The target was a cupin domain-containing protein from Actinomycetes.

Target sequence: MSDENTGSTGEIQLDNGVFRVTRWTIQPNGVIPMHKHEYEYVVIPMVTDAMHVRNSDGTSIVADLEAGVSYTRAAGSEHEVSNPDGTDDIVFVEVERL

Starting nanobody, numbered sequentially along the chain: EVQLQASGGGLVQAGGSLRLSCAASGSTSGINSMAWYRQSPGKERELVAKSHHGKLSYADSVKGRFTISNDAAKNTVDLQMNSLKPEDTAVYYCNALVPISPGDPVPYDPVWGQGTQVTVSS

A model of the two together, with the target as the first chain:
Amino acid sequence: MSDENTGSTGEIQLDNGVFRVTRWTIQPNGVIPMHKHEYEYVVIPMVTDAMHVRNSDGTSIVADLEAGVSYTRAAGSEHEVSNPDGTDDIVFVEVERL
Amino acid sequence: EVQLQASGGGLVQAGGSLRLSCAASGSTSGINSMAWYRQSPGKERELVAKSHHGKLSYADSVKGRFTISNDAAKNTVDLQMNSLKPEDTAVYYCNALVPISPGDPVPYDPVWGQGTQVTVSS
């Protein structure tokens, strides 16, 4: 999911067969397009900001990111996430349990 | 239910200053994000300044001229607008992110105040 046309980039920091760690950056007005997570994962925000989430069932929420305050997501989550407020990059790390 | 009340708009000459104020009332516990947006006729609403867990963010067009400040004890967010330009003419809207329900992460919805007109004459 490293497509500069979306305004987001994902950088795999490591993948050791047990954990895969990816740092995501979403530029102002950028998006990580609809995608499905095959594995359970931890989200570690690197910044304090609001991330917009649109689920595959059409529902939308705003996720409150606080730097260093981690949370988990189940395998099978399918959503689009975006940064429509347009002032700073949203940066978070995802740790997937393979 | 949360309600936002905005005030402080008006007519001012270019180079002048205005201070907008927005107060949240109602079920305000859990509000940690408040912002000012603006909309000029024929344009999309745009973010002007945001306070999110105390982190302040500004649109490039207002940096150095506008200052957002919040008072969490009073659930208010103010926008000090200095060195105003005719291009700043717009309806200014206050916004807050209000928690919907418990969760991990807690989901939030935006709530909008009624706009306040700012008009900057040349």

All structures and changes in binding described here were predicted by computation, and none was observed experimentally.

## Mutant 1: positions 97 and 104

Two substitutions in the binder's CDR3, L to E at position 97 and D to E at position 104, lowered predicted affinity relative to the starting design, the initial reference. L97 had rested against target V62, whereas D104 only grazed target Y71 and T72. The mutant could not be placed reliably, but a carboxylate would plausibly be a poor partner for valine.

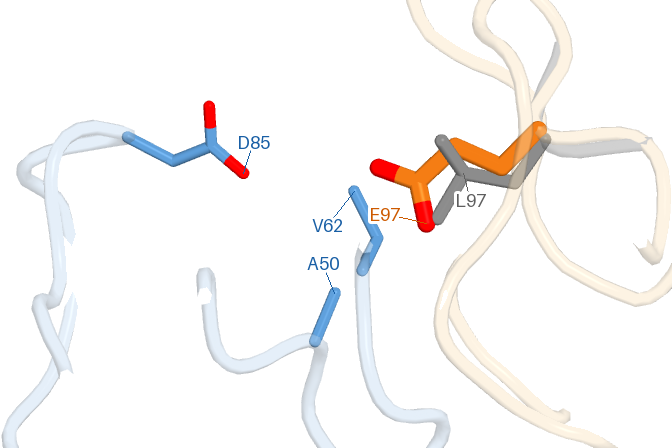
L to E at position 97, overlaid on the reference pose, with the old side chain gray, the new one orange and target A50, V62 and D85 blue. These views use one predicted model apiece and draw its polar contacts as dashes; the text goes by what most predictions agree on, which may be fewer bonds.

## Mutant 2: positions 104 and 105

With D to E at position 104 and P to W at position 105, the modelled interface deteriorated. P105 had lain against target Y71, and a bulky indole may not have fitted there. No dependable pose emerged, however, and E104, shared with the previous mutant, may also have contributed.

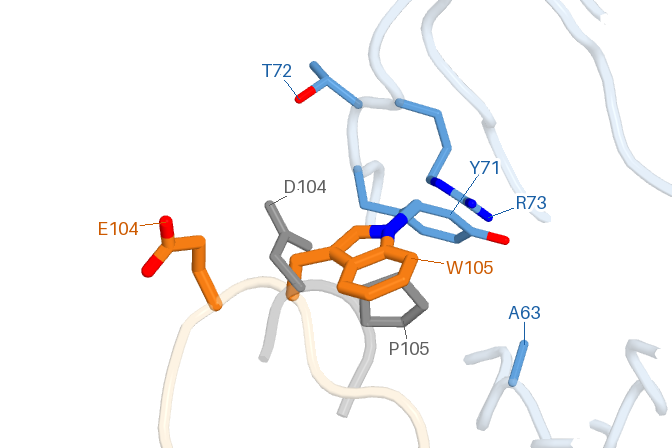
P to W at position 105 and D to E at position 104, with target A63, Y71, T72 and R73.

## Mutant 3: positions 107 and 108

Changing P to N at position 107 and Y to E at position 108 was expected to reduce affinity. P107 had contacted target I61, while Y108 paired its backbone with target V62 and hydrogen-bonded to target D64. The new geometry was uncertain, but repulsion between E108 and that aspartate was a reasonable explanation.

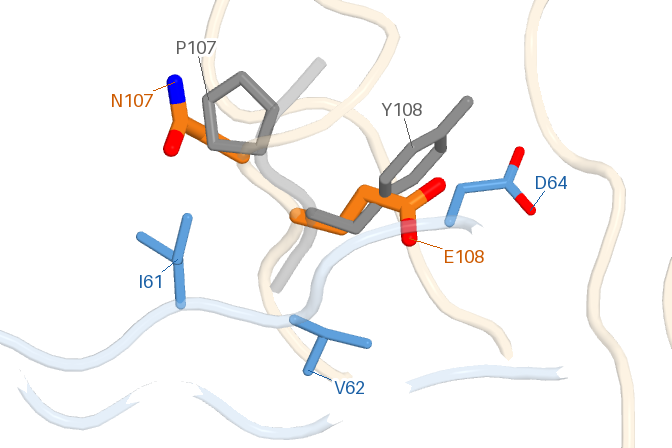
Y to E at position 108 and P to N at position 107, overlaid on the reference pose, with target I61, V62 and D64.

## Mutant 4: position 97

The single substitution of L to F at position 97 gave lower predicted affinity. Phenylalanine preserved the hydrophobic character of the residue facing target V62, which suggested that size or shape also mattered. Without a trustworthy pose, crowding by the ring remained a conjecture.

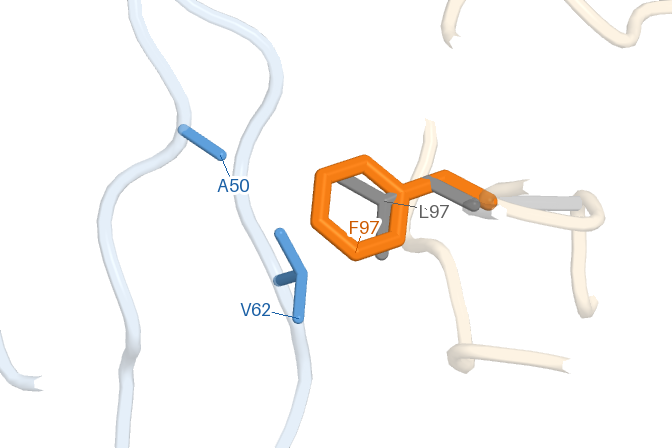
L to F at position 97, with target A50 and V62.

## Mutant 5: positions 57 and 108

Predicted affinity was higher with S to K at position 57 and Y to L at position 108, and this mutant became the reference. In CDR2, the hydrogen bond from S57 to target D88 gave way to a salt bridge from K57 to target D49 and a hydrogen bond to target T87.

L108 lost the tyrosine's hydrogen bond to target D64 but retained its packing and its backbone bond to target V62. Nearby, binder P105 gained a backbone bond to target D64, and binder V106 met target A63. Either the positive charge in an acidic region or the closer fit of CDR3 could have supplied the benefit.

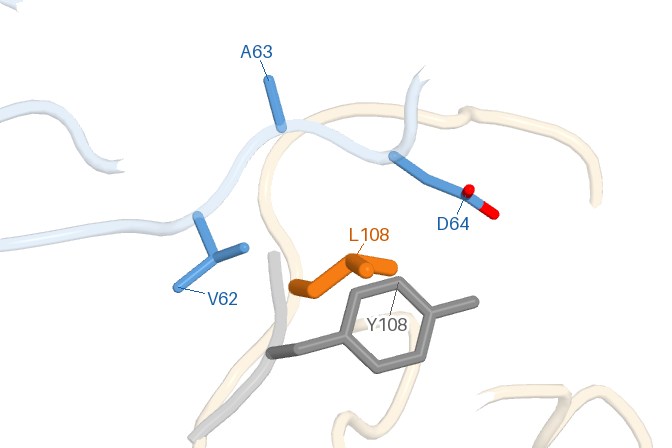
Y to L at position 108, with target V62, A63 and D64.

## Mutant 6: positions 58 and 108

The combination of Y to D at position 58 and L to P at position 108 was expected to reduce affinity greatly. Proline lacks an amide hydrogen and restricts the main chain, so it probably disrupted the backbone pairing with target V62, although no reliable structure was obtained. Y58 had only brushed target T87, but its replacement could not be discounted.

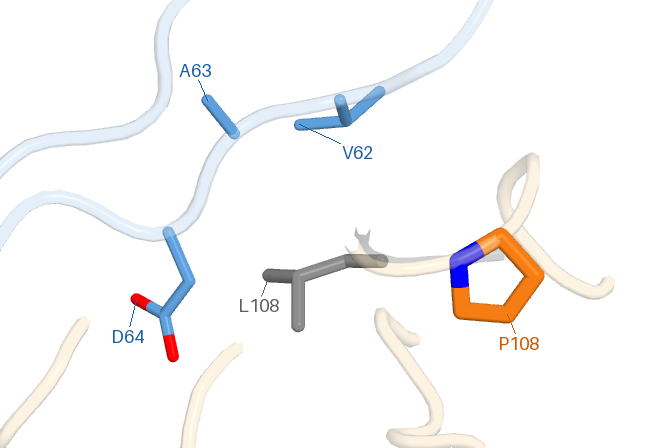
L to P at position 108, with target V62, A63 and D64.

## Mutant 7: positions 58 and 108

After Y to A at position 58 and L to Y at position 108, the modelled interface deteriorated severely, and the pose was unresolved. Tyrosine at 108 had paired with target V62 in the starting design, so suspicion fell on the loss of Y58. That residue may have supported the shape of CDR2, though it was never changed alone.

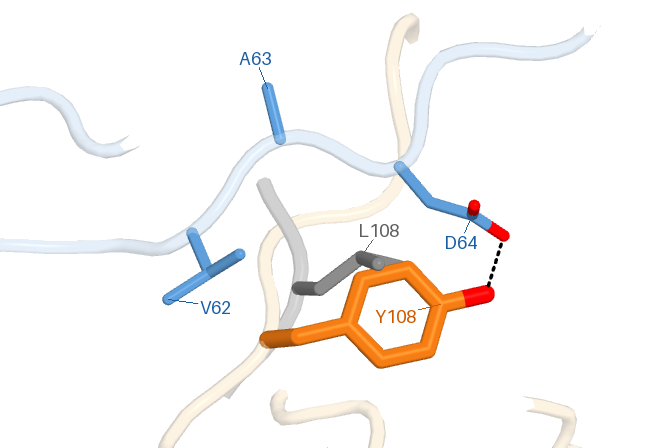
L to Y at position 108, with target V62, A63 and D64.

## Mutant 8: positions 97 and 107

Predicted affinity was essentially unchanged by L to Q at position 97 and P to A at position 107, and neither was retained. Q97 still lay against target V62, but A107 kept little of the proline's contact with target I61.

Elsewhere in the loop, I100 reached target I61, D104 formed a salt bridge with target R73, and V106 took over the backbone bond to target D64 from P105, which also left target Y71. These gains and losses apparently cancelled.

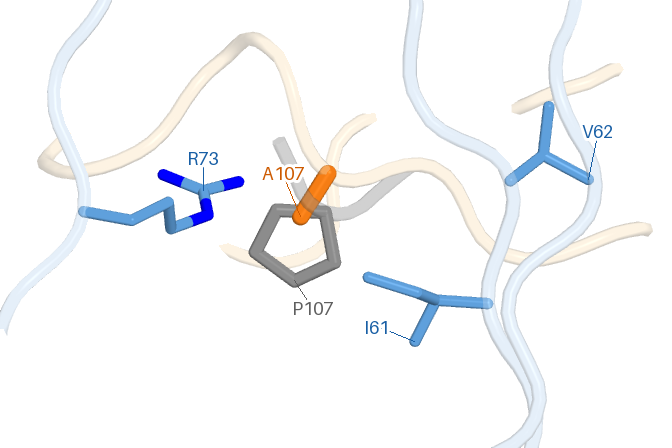
P to A at position 107, with target I61, V62 and R73.

## Mutant 9: position 106

On its own, V to M at position 106 was expected to enhance affinity, and it was carried forward. V106 had sat against target A63 and Y71, whereas M106 contacted target D64 and formed a backbone hydrogen bond with it, while binder P105 met target A63. Better seating of the loop along this strand may have outweighed several losses, including the salt bridge from binder K50 to target D85.

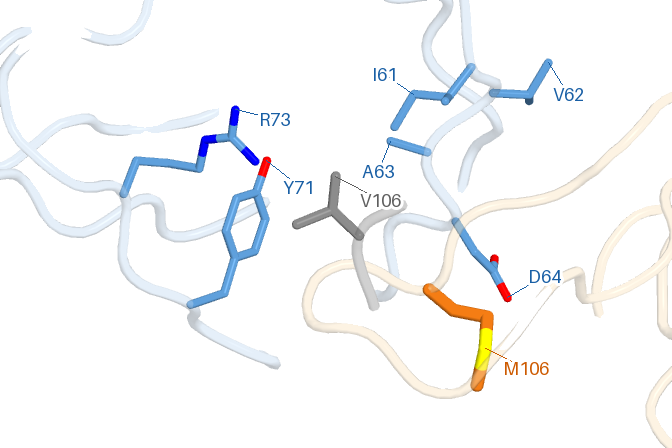
V to M at position 106, with target I61, V62, A63, D64, Y71 and R73.

## Mutant 10: positions 57 and 108

Substituting K to N at position 57 and L to K at position 108 improved the modelled interface, giving a new reference. N57 exchanged the salt bridge with target D49 for hydrogen bonds to target T87 and D88. K108 preserved the backbone bond to target V62 and added a salt bridge with target D64, while binder Y37 and H52 gained hydrogen bonds to target D85 and L65, respectively.

Lysine offered both an aliphatic stem for packing and a complementary charge. This agreed with the earlier result for glutamate at 108, although neither substitution was isolated.

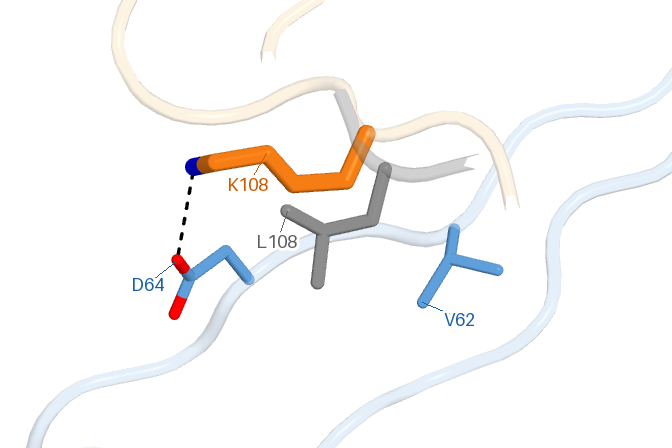
L to K at position 108, with target V62 and D64.

## Mutant 11: positions 103 and 106

The mutant carrying G to S at position 103 and M to V at position 106 had higher predicted affinity and replaced the reference. Neither glycine nor serine at 103 touched the target consistently. V106 lost the methionine's contact with target I61 but kept those with A63 and Y71, along with the backbone bond to D64. Binder D104 gained a salt bridge with target R73.

Since the opposite substitution at 106 had helped earlier, the preference there may have depended on neighbouring residues, or S103 may have acted through the shape of the loop.

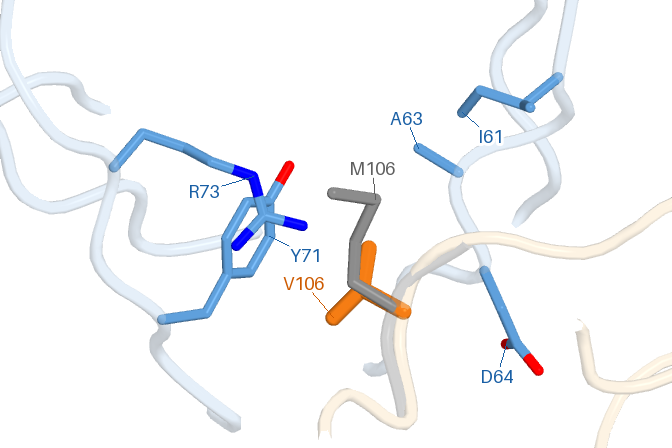
M to V at position 106, with target I61, A63, D64, Y71 and R73.

## Mutant 12: position 97

A change of L to V at position 97 lowered predicted affinity. Valine still reached target V62, but binder P107 lost its contact with target I61, as did binder P110 with target V62. The shorter, β-branched side chain may therefore have altered how the rest of CDR3 lay against the strand.

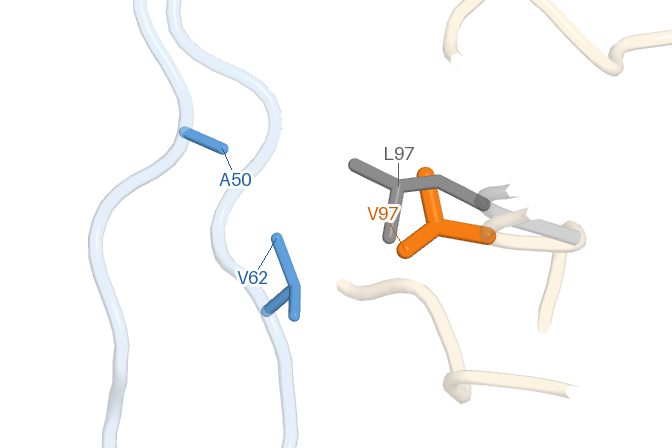
L to V at position 97, with target A50 and V62.

## Mutant 13: positions 107 and 110

Together, P to L at position 107 and P to E at position 110 were expected to reduce affinity. The contacts did not explain this: L107 kept target I61 and added A63 and R73, while E110 still touched target V62. The prolines may have been useful for their rigidity.

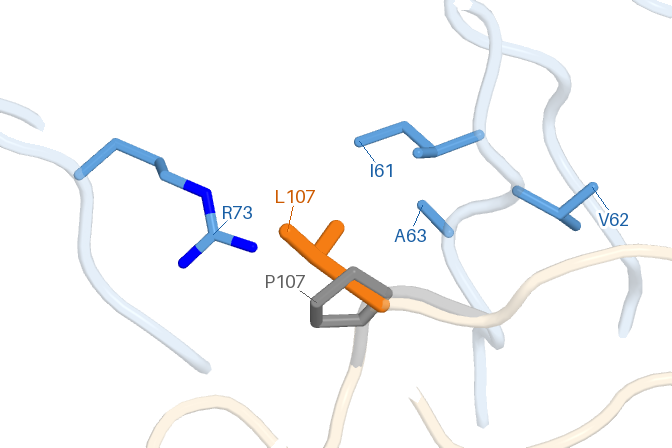
P to L at position 107, with target I61, V62, A63 and R73.

## Mutant 14: positions 53 and 106

With H to D at position 53 and V to G at position 106, predicted affinity was much lower. H53 had nestled against target T48, D64 and E66, hydrogen-bonding to D64, so an aspartate there risked repulsion. Glycine removed the side chain that met target A63 and Y71. Either could have been responsible, and the mutant's placement was too uncertain to distinguish them.

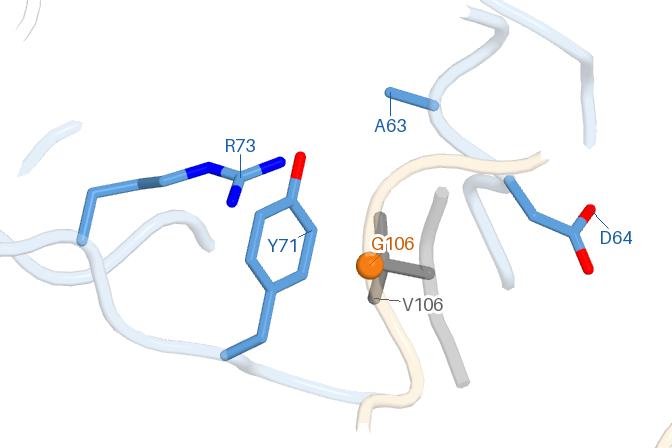
V to G at position 106, with target A63, D64, Y71 and R73.

## Mutant 15: positions 106 and 110

Introducing V to P at position 106 and P to G at position 110 made the modelled interface deteriorate markedly. P106, unable to donate a backbone hydrogen bond, lost the pairing with target D64 and lay against target R73 instead. G110 bonded to the backbone of target S60 in place of the proline's contact with V62.

The whole binder shifted, and its H52 lost hydrogen bonds to the backbone of target D49 and L65. New contacts, such as that between binder Y37 and target H52, evidently did not compensate.

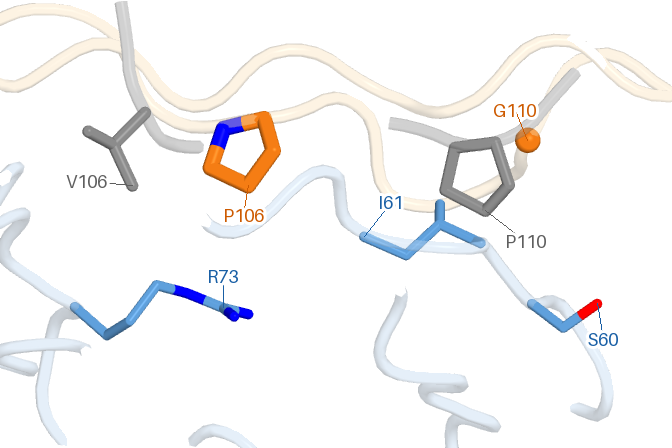
V to P at position 106 and P to G at position 110, with the reference binder overlaid on the new pose and target S60, I61 and R73.

## Mutant 16: positions 104 and 110

The substitutions D to Q at position 104 and P to A at position 110 were expected to reduce affinity sharply. Neutral glutamine gave up the salt bridge with target R73, and alanine no longer held against target V62. Neither formed a persistent alternative contact, so both losses may have mattered.

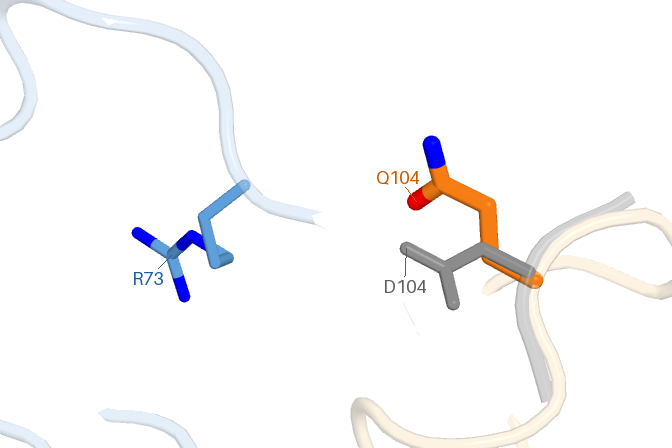
D to Q at position 104, with target R73.

## Mutant 17: positions 97 and 100

For L to R at position 97 with I to Y at position 100, predicted affinity was far lower. L97 and I100 had covered target V62 and I61, respectively. No credible pose was found, but a long cation and a broad aromatic ring were probably ill suited to this aliphatic patch.

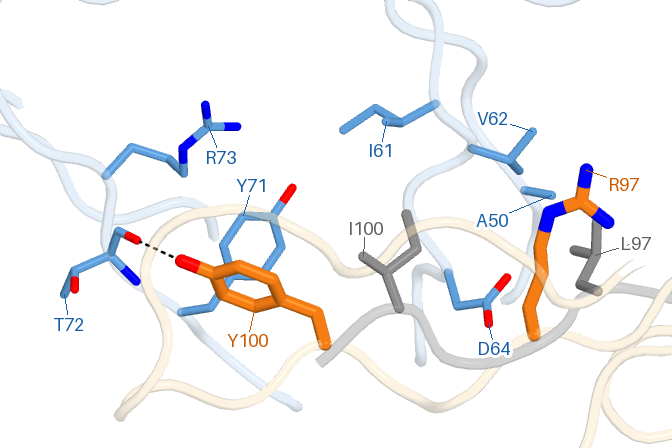
L to R at position 97 and I to Y at position 100, with target A50, I61, V62, D64, Y71, T72 and R73.

## The resulting design and the target's preferences

Mutant 11 was the best design overall, with much higher predicted affinity than the start. Its net substitutions were S to N at position 57, G to S at position 103 and Y to K at position 108.

Final sequence: EVQLQASGGGLVQAGGSLRLSCAASGSTSGINSMAWYRQSPGKERELVAKSHHGKLNYADSVKGRFTISNDAAKNTVDLQMNSLKPEDTAVYYCNALVPISPSDPVPKDPVWGQGTQVTVSS

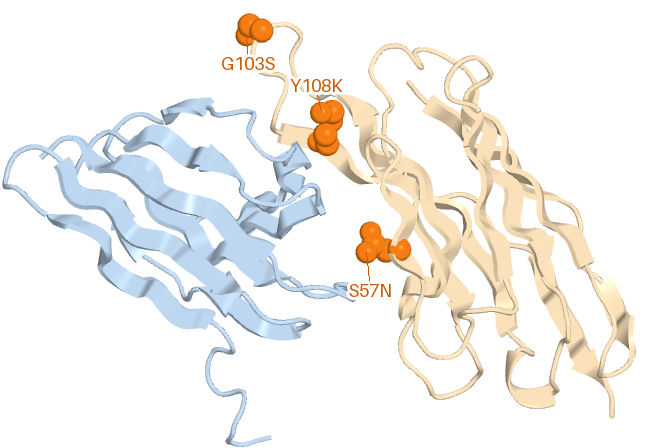
The final complex, with the target pale blue, the binder pale orange and the side chains that differ from the start as orange spheres.

The predictions favored a CDR3 that paired with the target strand, through backbone bonds from binder positions 106 and 108 to target D64 and V62. Moderately sized nonpolar residues surrounded this pairing: L97 and P110 on target V62, I100 and P107 on target I61, and valine or methionine at 106 on target A63 and Y71. Complementary charges flanked it, with K108 facing target D64 and D104 facing target R73. In CDR2, the favored design presented basic or hydrogen-bonding side chains (K50, H52, H53, K55 and N57) to the target's acidic D49, D64 and D88.

The predictions disfavored phenylalanine or valine in place of binder L97. Less certainly, because the substitutions came in pairs, they argued against charge at 97, acidic residues at 53 or 108, proline at 106 or 108, glycine at 106, and replacement of the binder's Y58, D104 or P110.